Designing a minibinder against CheD

How does a small protein hold on to a surface where greasy and charged side chains lie side by side? Hydrophobic groups gain from being covered, while charges and backbone groups give up water and need partners in return. That is the problem posed by this site on CheD, a chemoreceptor glutamine deamidase from Cytophagales.

The target sequence is: MRTHVLNIGEVKTDATPSIFTCFGLGSCIGLFVQDRATGISGGAHILLPEDVKANAKDGKCYNVKDALERLFMHFIRGGSTLDTLRAKFVGGANIITASGNVGEKNIRSVIDHLVAHRIFIAALDVGGSSSRTAHFHSCTSELRVRTAENNQYKIF

The starting binder, 92 residues long, is: QRPSSAVFREDSEKGIKKIQKKAIKFLKKNGFKVKEKKDKDEDDPDVIEKVILENKKGDVLKYKTYKQGTIVVVDEDGKNEDLLEKLFKAVK

The two are predicted to dock like this:
């Protein structure tokens, strides 16, 4: 089974059974999308809602809008339509920093974009004050999440 | 069983009320009854309304309305994931 580690700004898809992993999700979002009709799955590690304006010449997508557009493009090229996609996402913690409500803004932006495209959000594990590690298993559709303080996985 | 959800977004109070009416009607049609209704959630201060629904099998759904117009229907036991997807498609 293939494992994809998603560093910040990375978007990856796979038409075969895969695990997508995001480490260290503080205010960041790990977004996982699956089309059960085509068998394609994918994920993104999103840093900021819209504050990063970098034209990512290395192909990275740091904000919510760019990450979702890239993810949808991969699904559509693989034969999916948006109406059979379903999503799970995790993160958006309020890590006590001076940078405001970045986690909450990320959560809101992901929800707004997914709902605007009529994509079912099947599970979410968001907010709080702890960083998370997430693994999405495409063959079972399980999202496995743990925090640094509690080494027990919750399954979504 | 893993928890599951359905998520909606509305920008206006009128839209929030319409979604709630449609969603509760759909859930009642599928065997759920309103068991409790509160104007807050003690565990989540951003929730401005919580409706607890239960069917005859004892399955529980929690309909949560957040300030700013996010609505989350939570199925803690995961027994009604397919129903929540149908709810999303029927209302949205």
């Amino acid at each position: 089974m293939r494992t994809h580690v998603l560093n910040i700004g990375e978007v990856k898809t796979d038409a075969t059974p895969s695990i997508f992993t995001c480490f260290g999700l503080g205010s960041c979002i790990g977004l996982f999308v699956q089309d059960r009709a085509t068998g394609i799955s994918g994920g993104a590690h999103i840093l900021l809602p819209e504050d990063v304006k970098a034209n990512a010449k290395d192909g990275k997508c740091y904000n919510v809008k760019d990450a979702l557009e890239r993810l949808f493009m991969h699904f559509i090229r693989g034969g999916s339509t948006l109406d059979t996609l379903r999503a799970k996402f995790v993160g958006g913690a309020n890590i006590i920093t001076a940078s405001g409500n970045v986690g909450e803004k990320n959560i809101r932006s992901v929800i707004d974009h997914l709902v605007a495209h009529r994509i079912f959000i099947a599970a979410l594990d968001v907010g709080g004050s702890s960083s998370r590690t997430a693994h999405f298993h495409s063959c079972t559709s399980e999202l496995r999440v743990r925090t640094a303080e509690n080494n027990q996985y919750k399954i979504f | 069983q893993r928890p599951s959800s359905a998520v909606f977004r509305e920008d206006s109070e009128k839209g929030i009320k319409k979604i709630q009416k449609k969603a509760i009607k759909f859930l009642k049609k599928n065997g759920f009854k309103v068991k409790e209704k509160k104007d807050k959630d003690e565990d989540d201060p951003d929730v401005i309304e919580k409706v607890i629904l239960e069917n005859k099998k004892g399955d529980v759904l929690k309909y949560k309305t957040y300030k700013q117009g996010t609505i989350v229907v939570v199925d803690e036991d995961g027994k009604n994931e397919d129903l929540l997807e149908k709810l999303f498609k029927a209302v949205k």

The binder meets the target with its N-terminal loop, its first strand, and its second helix with the tail that follows. Each mutant is made from the best binder so far, the incumbent, and compared with it. All structures and binding changes here are computed, and none is measured in a laboratory.

What does R9→Y, in the binder's first strand, do to the strength of the complex? It is predicted to weaken it greatly. R9 forms a salt bridge with target D112 and lies against target R108, I111 and V115, despite sharing a charge with R108. Tyrosine cannot supply that bridge, a plausible reason for the loss, though the mutant has no reliable pose to inspect.

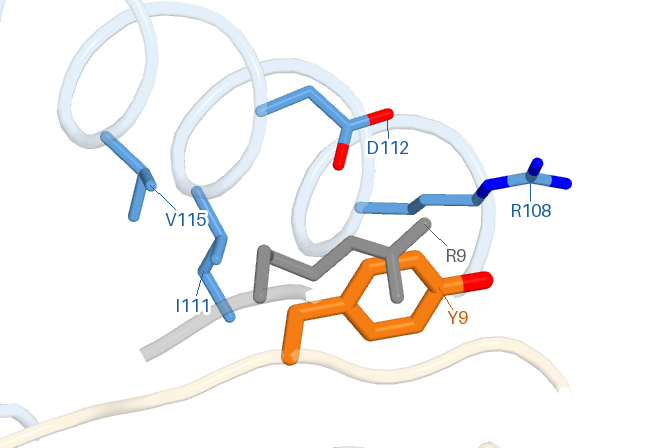
R9→Y near target R108, I111, D112 and V115, with the old side chain gray, the new one orange and the target's residues blue. Only one of the repeated predictions is pictured each time, with dashes for its possible hydrogen bonds; the discussion ignores those that don't recur across predictions.

Would E81→I, in the second helix, compromise the hold on the target? Yes, severely, according to the prediction. E81 pairs with target R86, whereas isoleucine settles against target F120. Binder R2 also loses its contacts with target I155 and F156. The new hydrophobic contact apparently cannot pay for what is given up.

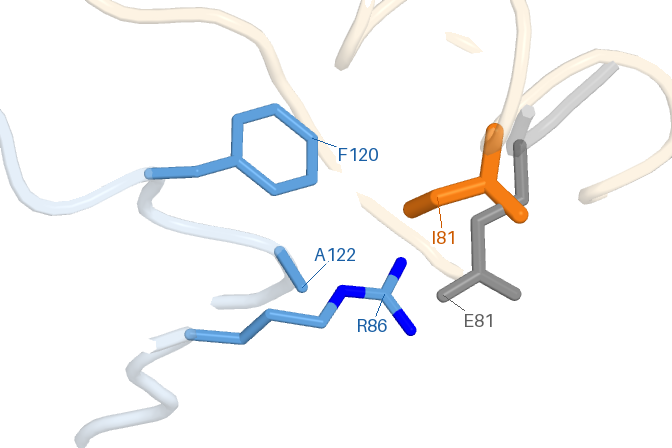
E81→I with target R86, F120 and A122.

Relative to the incumbent, is the F88→H mutant a tighter or a looser binder? Looser, as modelled. From the second helix, binder F88 covers target R118, I119 and F120. Histidine keeps F120 and hydrogen-bonds to the backbone of R118, but loses I119, while binder V7 and R9 lose some packing. A smaller, more polar ring seems a poorer cover for this patch.

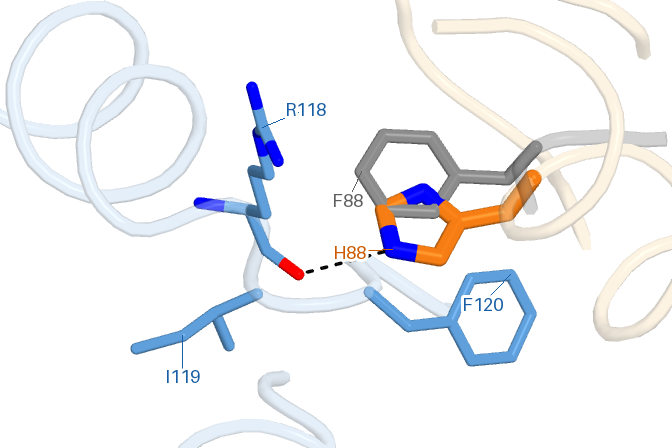
F88→H with target R118, I119 and F120.

Is it true that V7→K together with R9→Q would leave binding unaffected? No, predicted binding drops steeply. In the first strand, V7 rests on target I111 and I121, an unwelcoming place for a charge, and glutamine lacks the charge that pairs R9 with target D112. Either mutation could be responsible, and no trustworthy pose emerges.

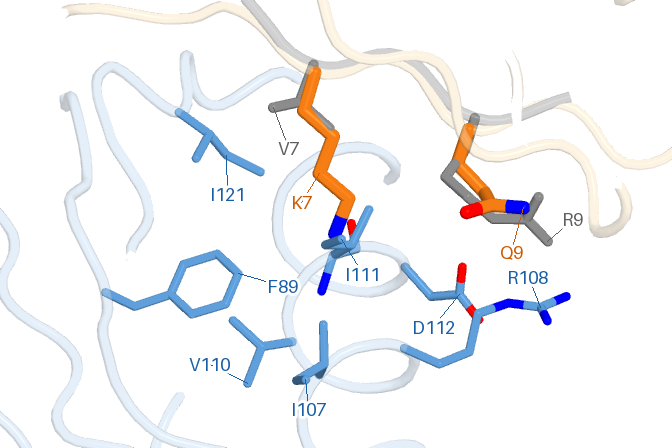
V7→K and R9→Q laid onto the incumbent's pose, with target R108, I111, D112 and I121 among the residues drawn.

What do P3→L and E85→V together do to the complex? They weaken it sharply in the model. P3, in the N-terminal loop, sits on target F156, while leucine only grazes target A122 and A123, and binder R2 loses target I155. In the second helix, valine keeps the contact E85 makes with target F120 but forfeits its salt bridges to target R36 and R86. The two mutations cannot be judged separately.

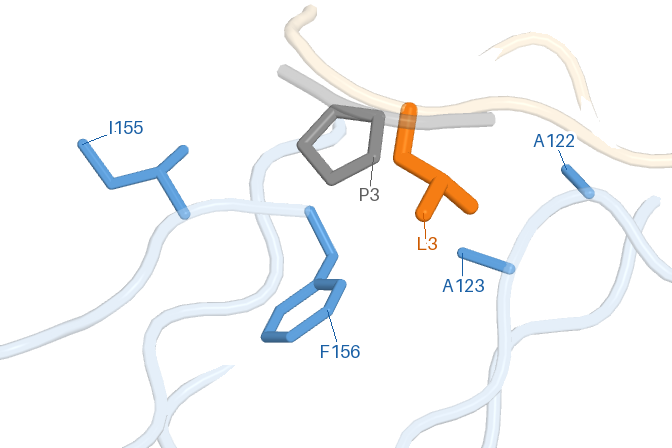
P3→L with target A122, A123, I155 and F156.

Would K92→I, at the binder's C-terminus, loosen the hold? Probably not, since the predicted hold tightens. Lysine touches target V115, whereas isoleucine lies against target R118 and hydrogen-bonds to it through its own backbone. Arginine's hydrocarbon stem offers a surface for packing, and removing a positive charge nearby may also help. This mutant becomes the incumbent, and I92 is carried forward.

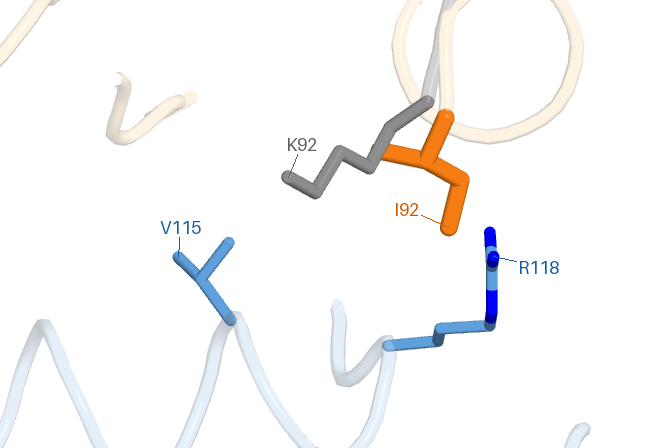
K92→I with target V115 and R118.

Is the mutant with S5→E and D11→S tighter or looser than the new incumbent? It is computed to be far looser, with no dependable pose. S5, in the first strand, hydrogen-bonds to the backbone of target I121 and A122, while D11, in the loop beyond, has no consistent target contact here. Glutamate may bring an unpartnered charge to a largely nonpolar spot, but D11→S could also contribute.

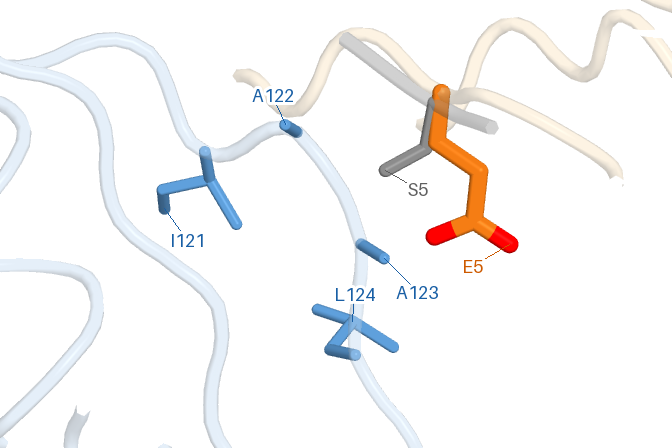
S5→E with target I121, A122, A123 and L124.

Would R9→Y leave binding unaffected now that I92 is present? No, the expected binding again falls a long way. This time there is a pose to read: tyrosine hydrogen-bonds to target R108 and lies against R108 and D112, but arginine's salt bridge and its contact with target I111 are gone. Binder S5 also loses its bond to target I121. Relieving the like-charge pairing with R108 appears to be poor compensation.

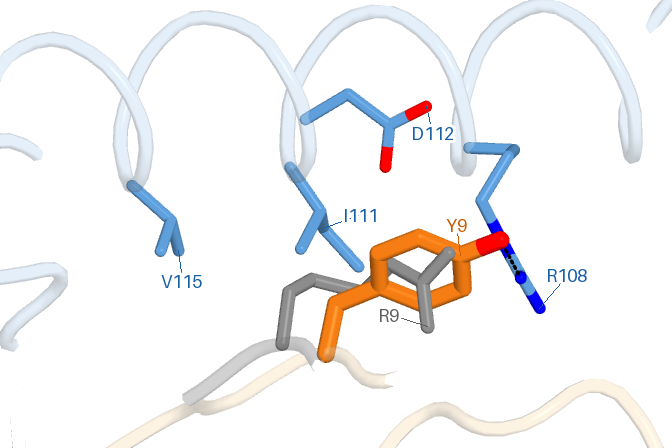
R9→Y in the I92 background, with target R108, I111, D112 and V115.

What do S5→F and L84→Q together do to the strength of the complex? They are predicted to strengthen it. Phenylalanine trades serine's hydrogen bonds for packing across target A122, A123, L124 and F156, a nonpolar surface well suited to a ring. In the second helix, glutamine touches target F120 just as leucine does. The contacts point toward F5, but neither mutation is tested alone. Both are carried forward in the new incumbent.

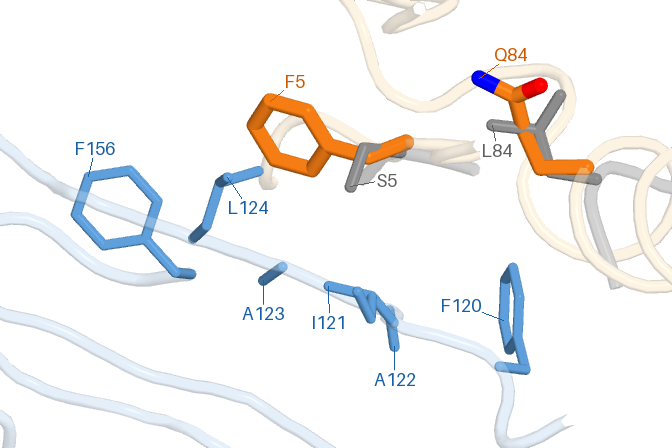
S5→F and L84→Q with target F120, I121, A122, A123, L124 and F156.

Would K89→E compromise the hold? That is unlikely, as the modelled hold stays about the same. Binder K89, in the second helix, only brushes target D83, and glutamate makes no lasting contact. Even reversing a charge seems to matter little at this fringe. The incumbent stays.

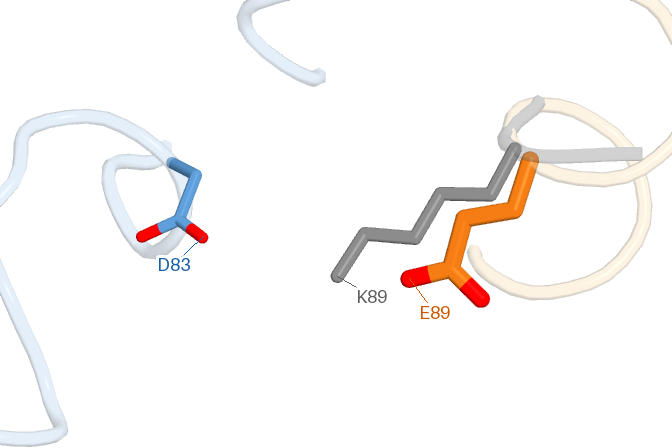
K89→E with target D83.

Is the F88→G mutant a tighter or a looser binder? Much looser, by the computation. Without the ring that spans target R118, I119 and F120, only a faint contact with F120 remains, and binder I92 comes off R118. Glycine presumably leaves the patch uncovered, and may also unsettle the helix leading into the tail.

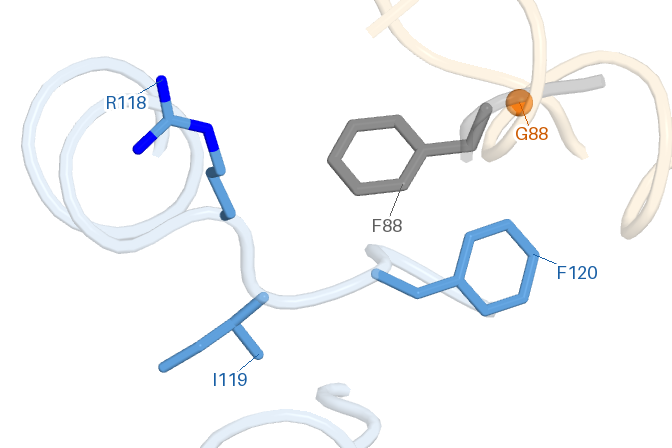
F88→G with target R118, I119 and F120.

Is it true that K89→H would leave binding unaffected? Yes, predicted binding is essentially unchanged. Histidine exchanges lysine's glancing contact with target D83 for equally light ones with target R118 and F120. Binder R2 gains a hydrogen bond to the backbone of target T140, with no evident benefit. K89 is retained.

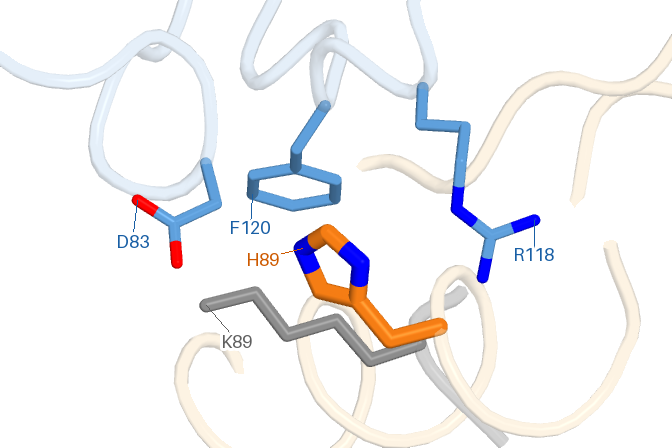
K89→H with target D83, R118 and F120.

What does F8→Y, in the first strand, do to the complex? It weakens it greatly in the prediction. F8 has no regular contact with the target, and tyrosine scarcely reaches target V115, so the contacts do not explain the result. The added hydroxyl might disturb the binder's own packing, but that is conjecture.

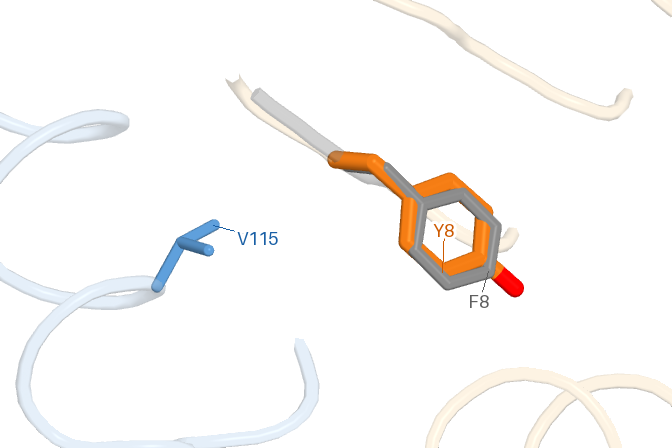
F8→Y with target V115.

Would R9→K combined with E81→R compromise the hold? Yes, the expected loss is large, and no convincing pose is found. Lysine keeps the charge of R9 but lacks the broad guanidinium group with which it meets target D112. E81 now only just touches target R86, yet arginine there would bring like charges together. The pair does not tell us whether lysine alone would serve.

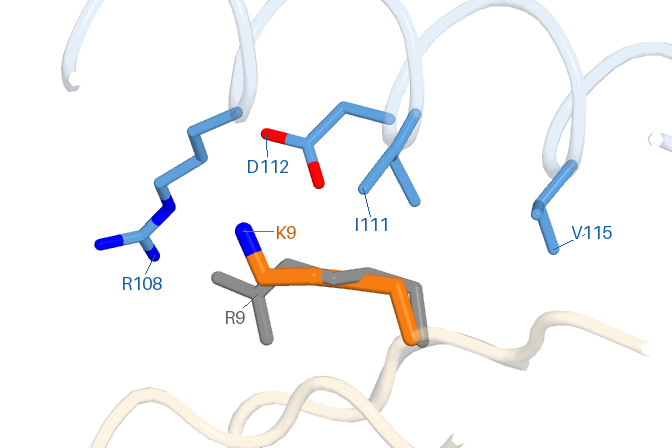
R9→K laid onto the incumbent's pose, with target R108, I111, D112 and V115.

Relative to the incumbent, is the F88→I mutant tighter or looser? Far looser in the model, and without a credible pose. Isoleucine is hydrophobic, but it is shorter than phenylalanine and branches close to the backbone, so it probably cannot span target R118, I119 and F120. Histidine's milder loss, in an earlier background, also suggests that a flat ring matters.

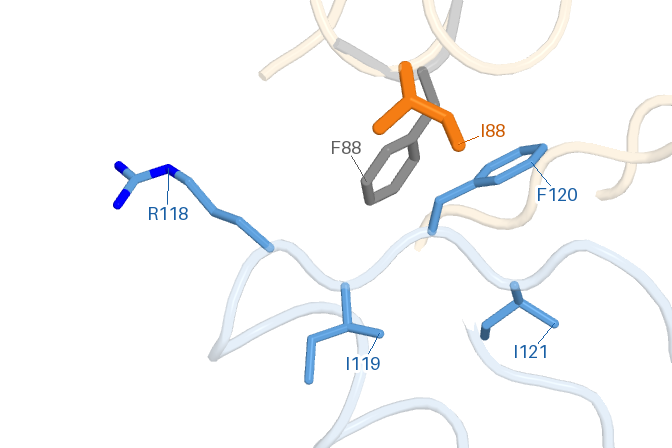
F88→I laid onto the incumbent's pose, with target R118, I119, F120 and I121.

The best design overall carries S5→F, L84→Q and K92→I. It is predicted to bind far better than the start, with a confidently modelled interface.

Its sequence is: QRPSFAVFREDSEKGIKKIQKKAIKFLKKNGFKVKEKKDKDEDDPDVIEKVILENKKGDVLKYKTYKQGTIVVVDEDGKNEDLQEKLFKAVI

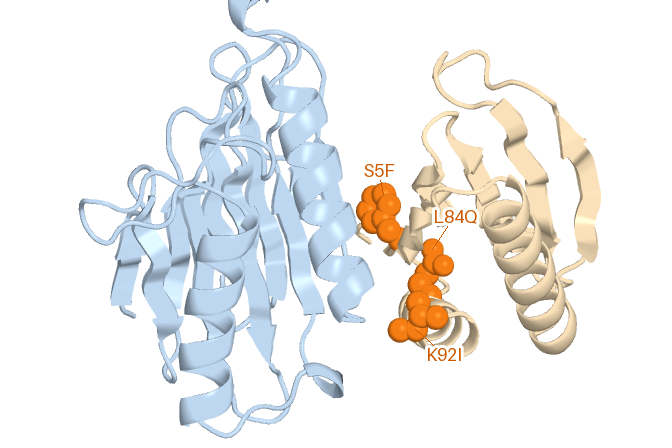
The final complex, with the target pale blue, the binder pale orange and the side chains that differ from the start as orange spheres.

So what does this target want from a binder? The predictions favor nonpolar cover with well-placed charges around it. They prefer phenylalanine at binder position 88, over target R118, I119 and F120, and isoleucine over lysine at 92, beside target R118. They favor arginine at 9, paired with target D112 and lying across target I111 and V115. They also favor F5, over target A122 to L124 and F156, though only in company with Q84.

The best model keeps binder V7 on target I111 and I121, R2 and P3 at the target's C-terminus, and E85 paired with target R86. Binder D11 pairs with target R108 in this model as well. These contacts are worth preserving, although none of these residues is mutated on its own.

The predictions argue against histidine, glycine or isoleucine at binder position 88, tyrosine at 8 or 9, and isoleucine in place of the acid at 81. More tentatively, they discourage charges at 5 and 7. Position 89 tolerates both replacements tried. Above all, they favor matching each side chain to the patch it faces, since a new hydrogen bond or hydrophobic contact can cost more than it brings.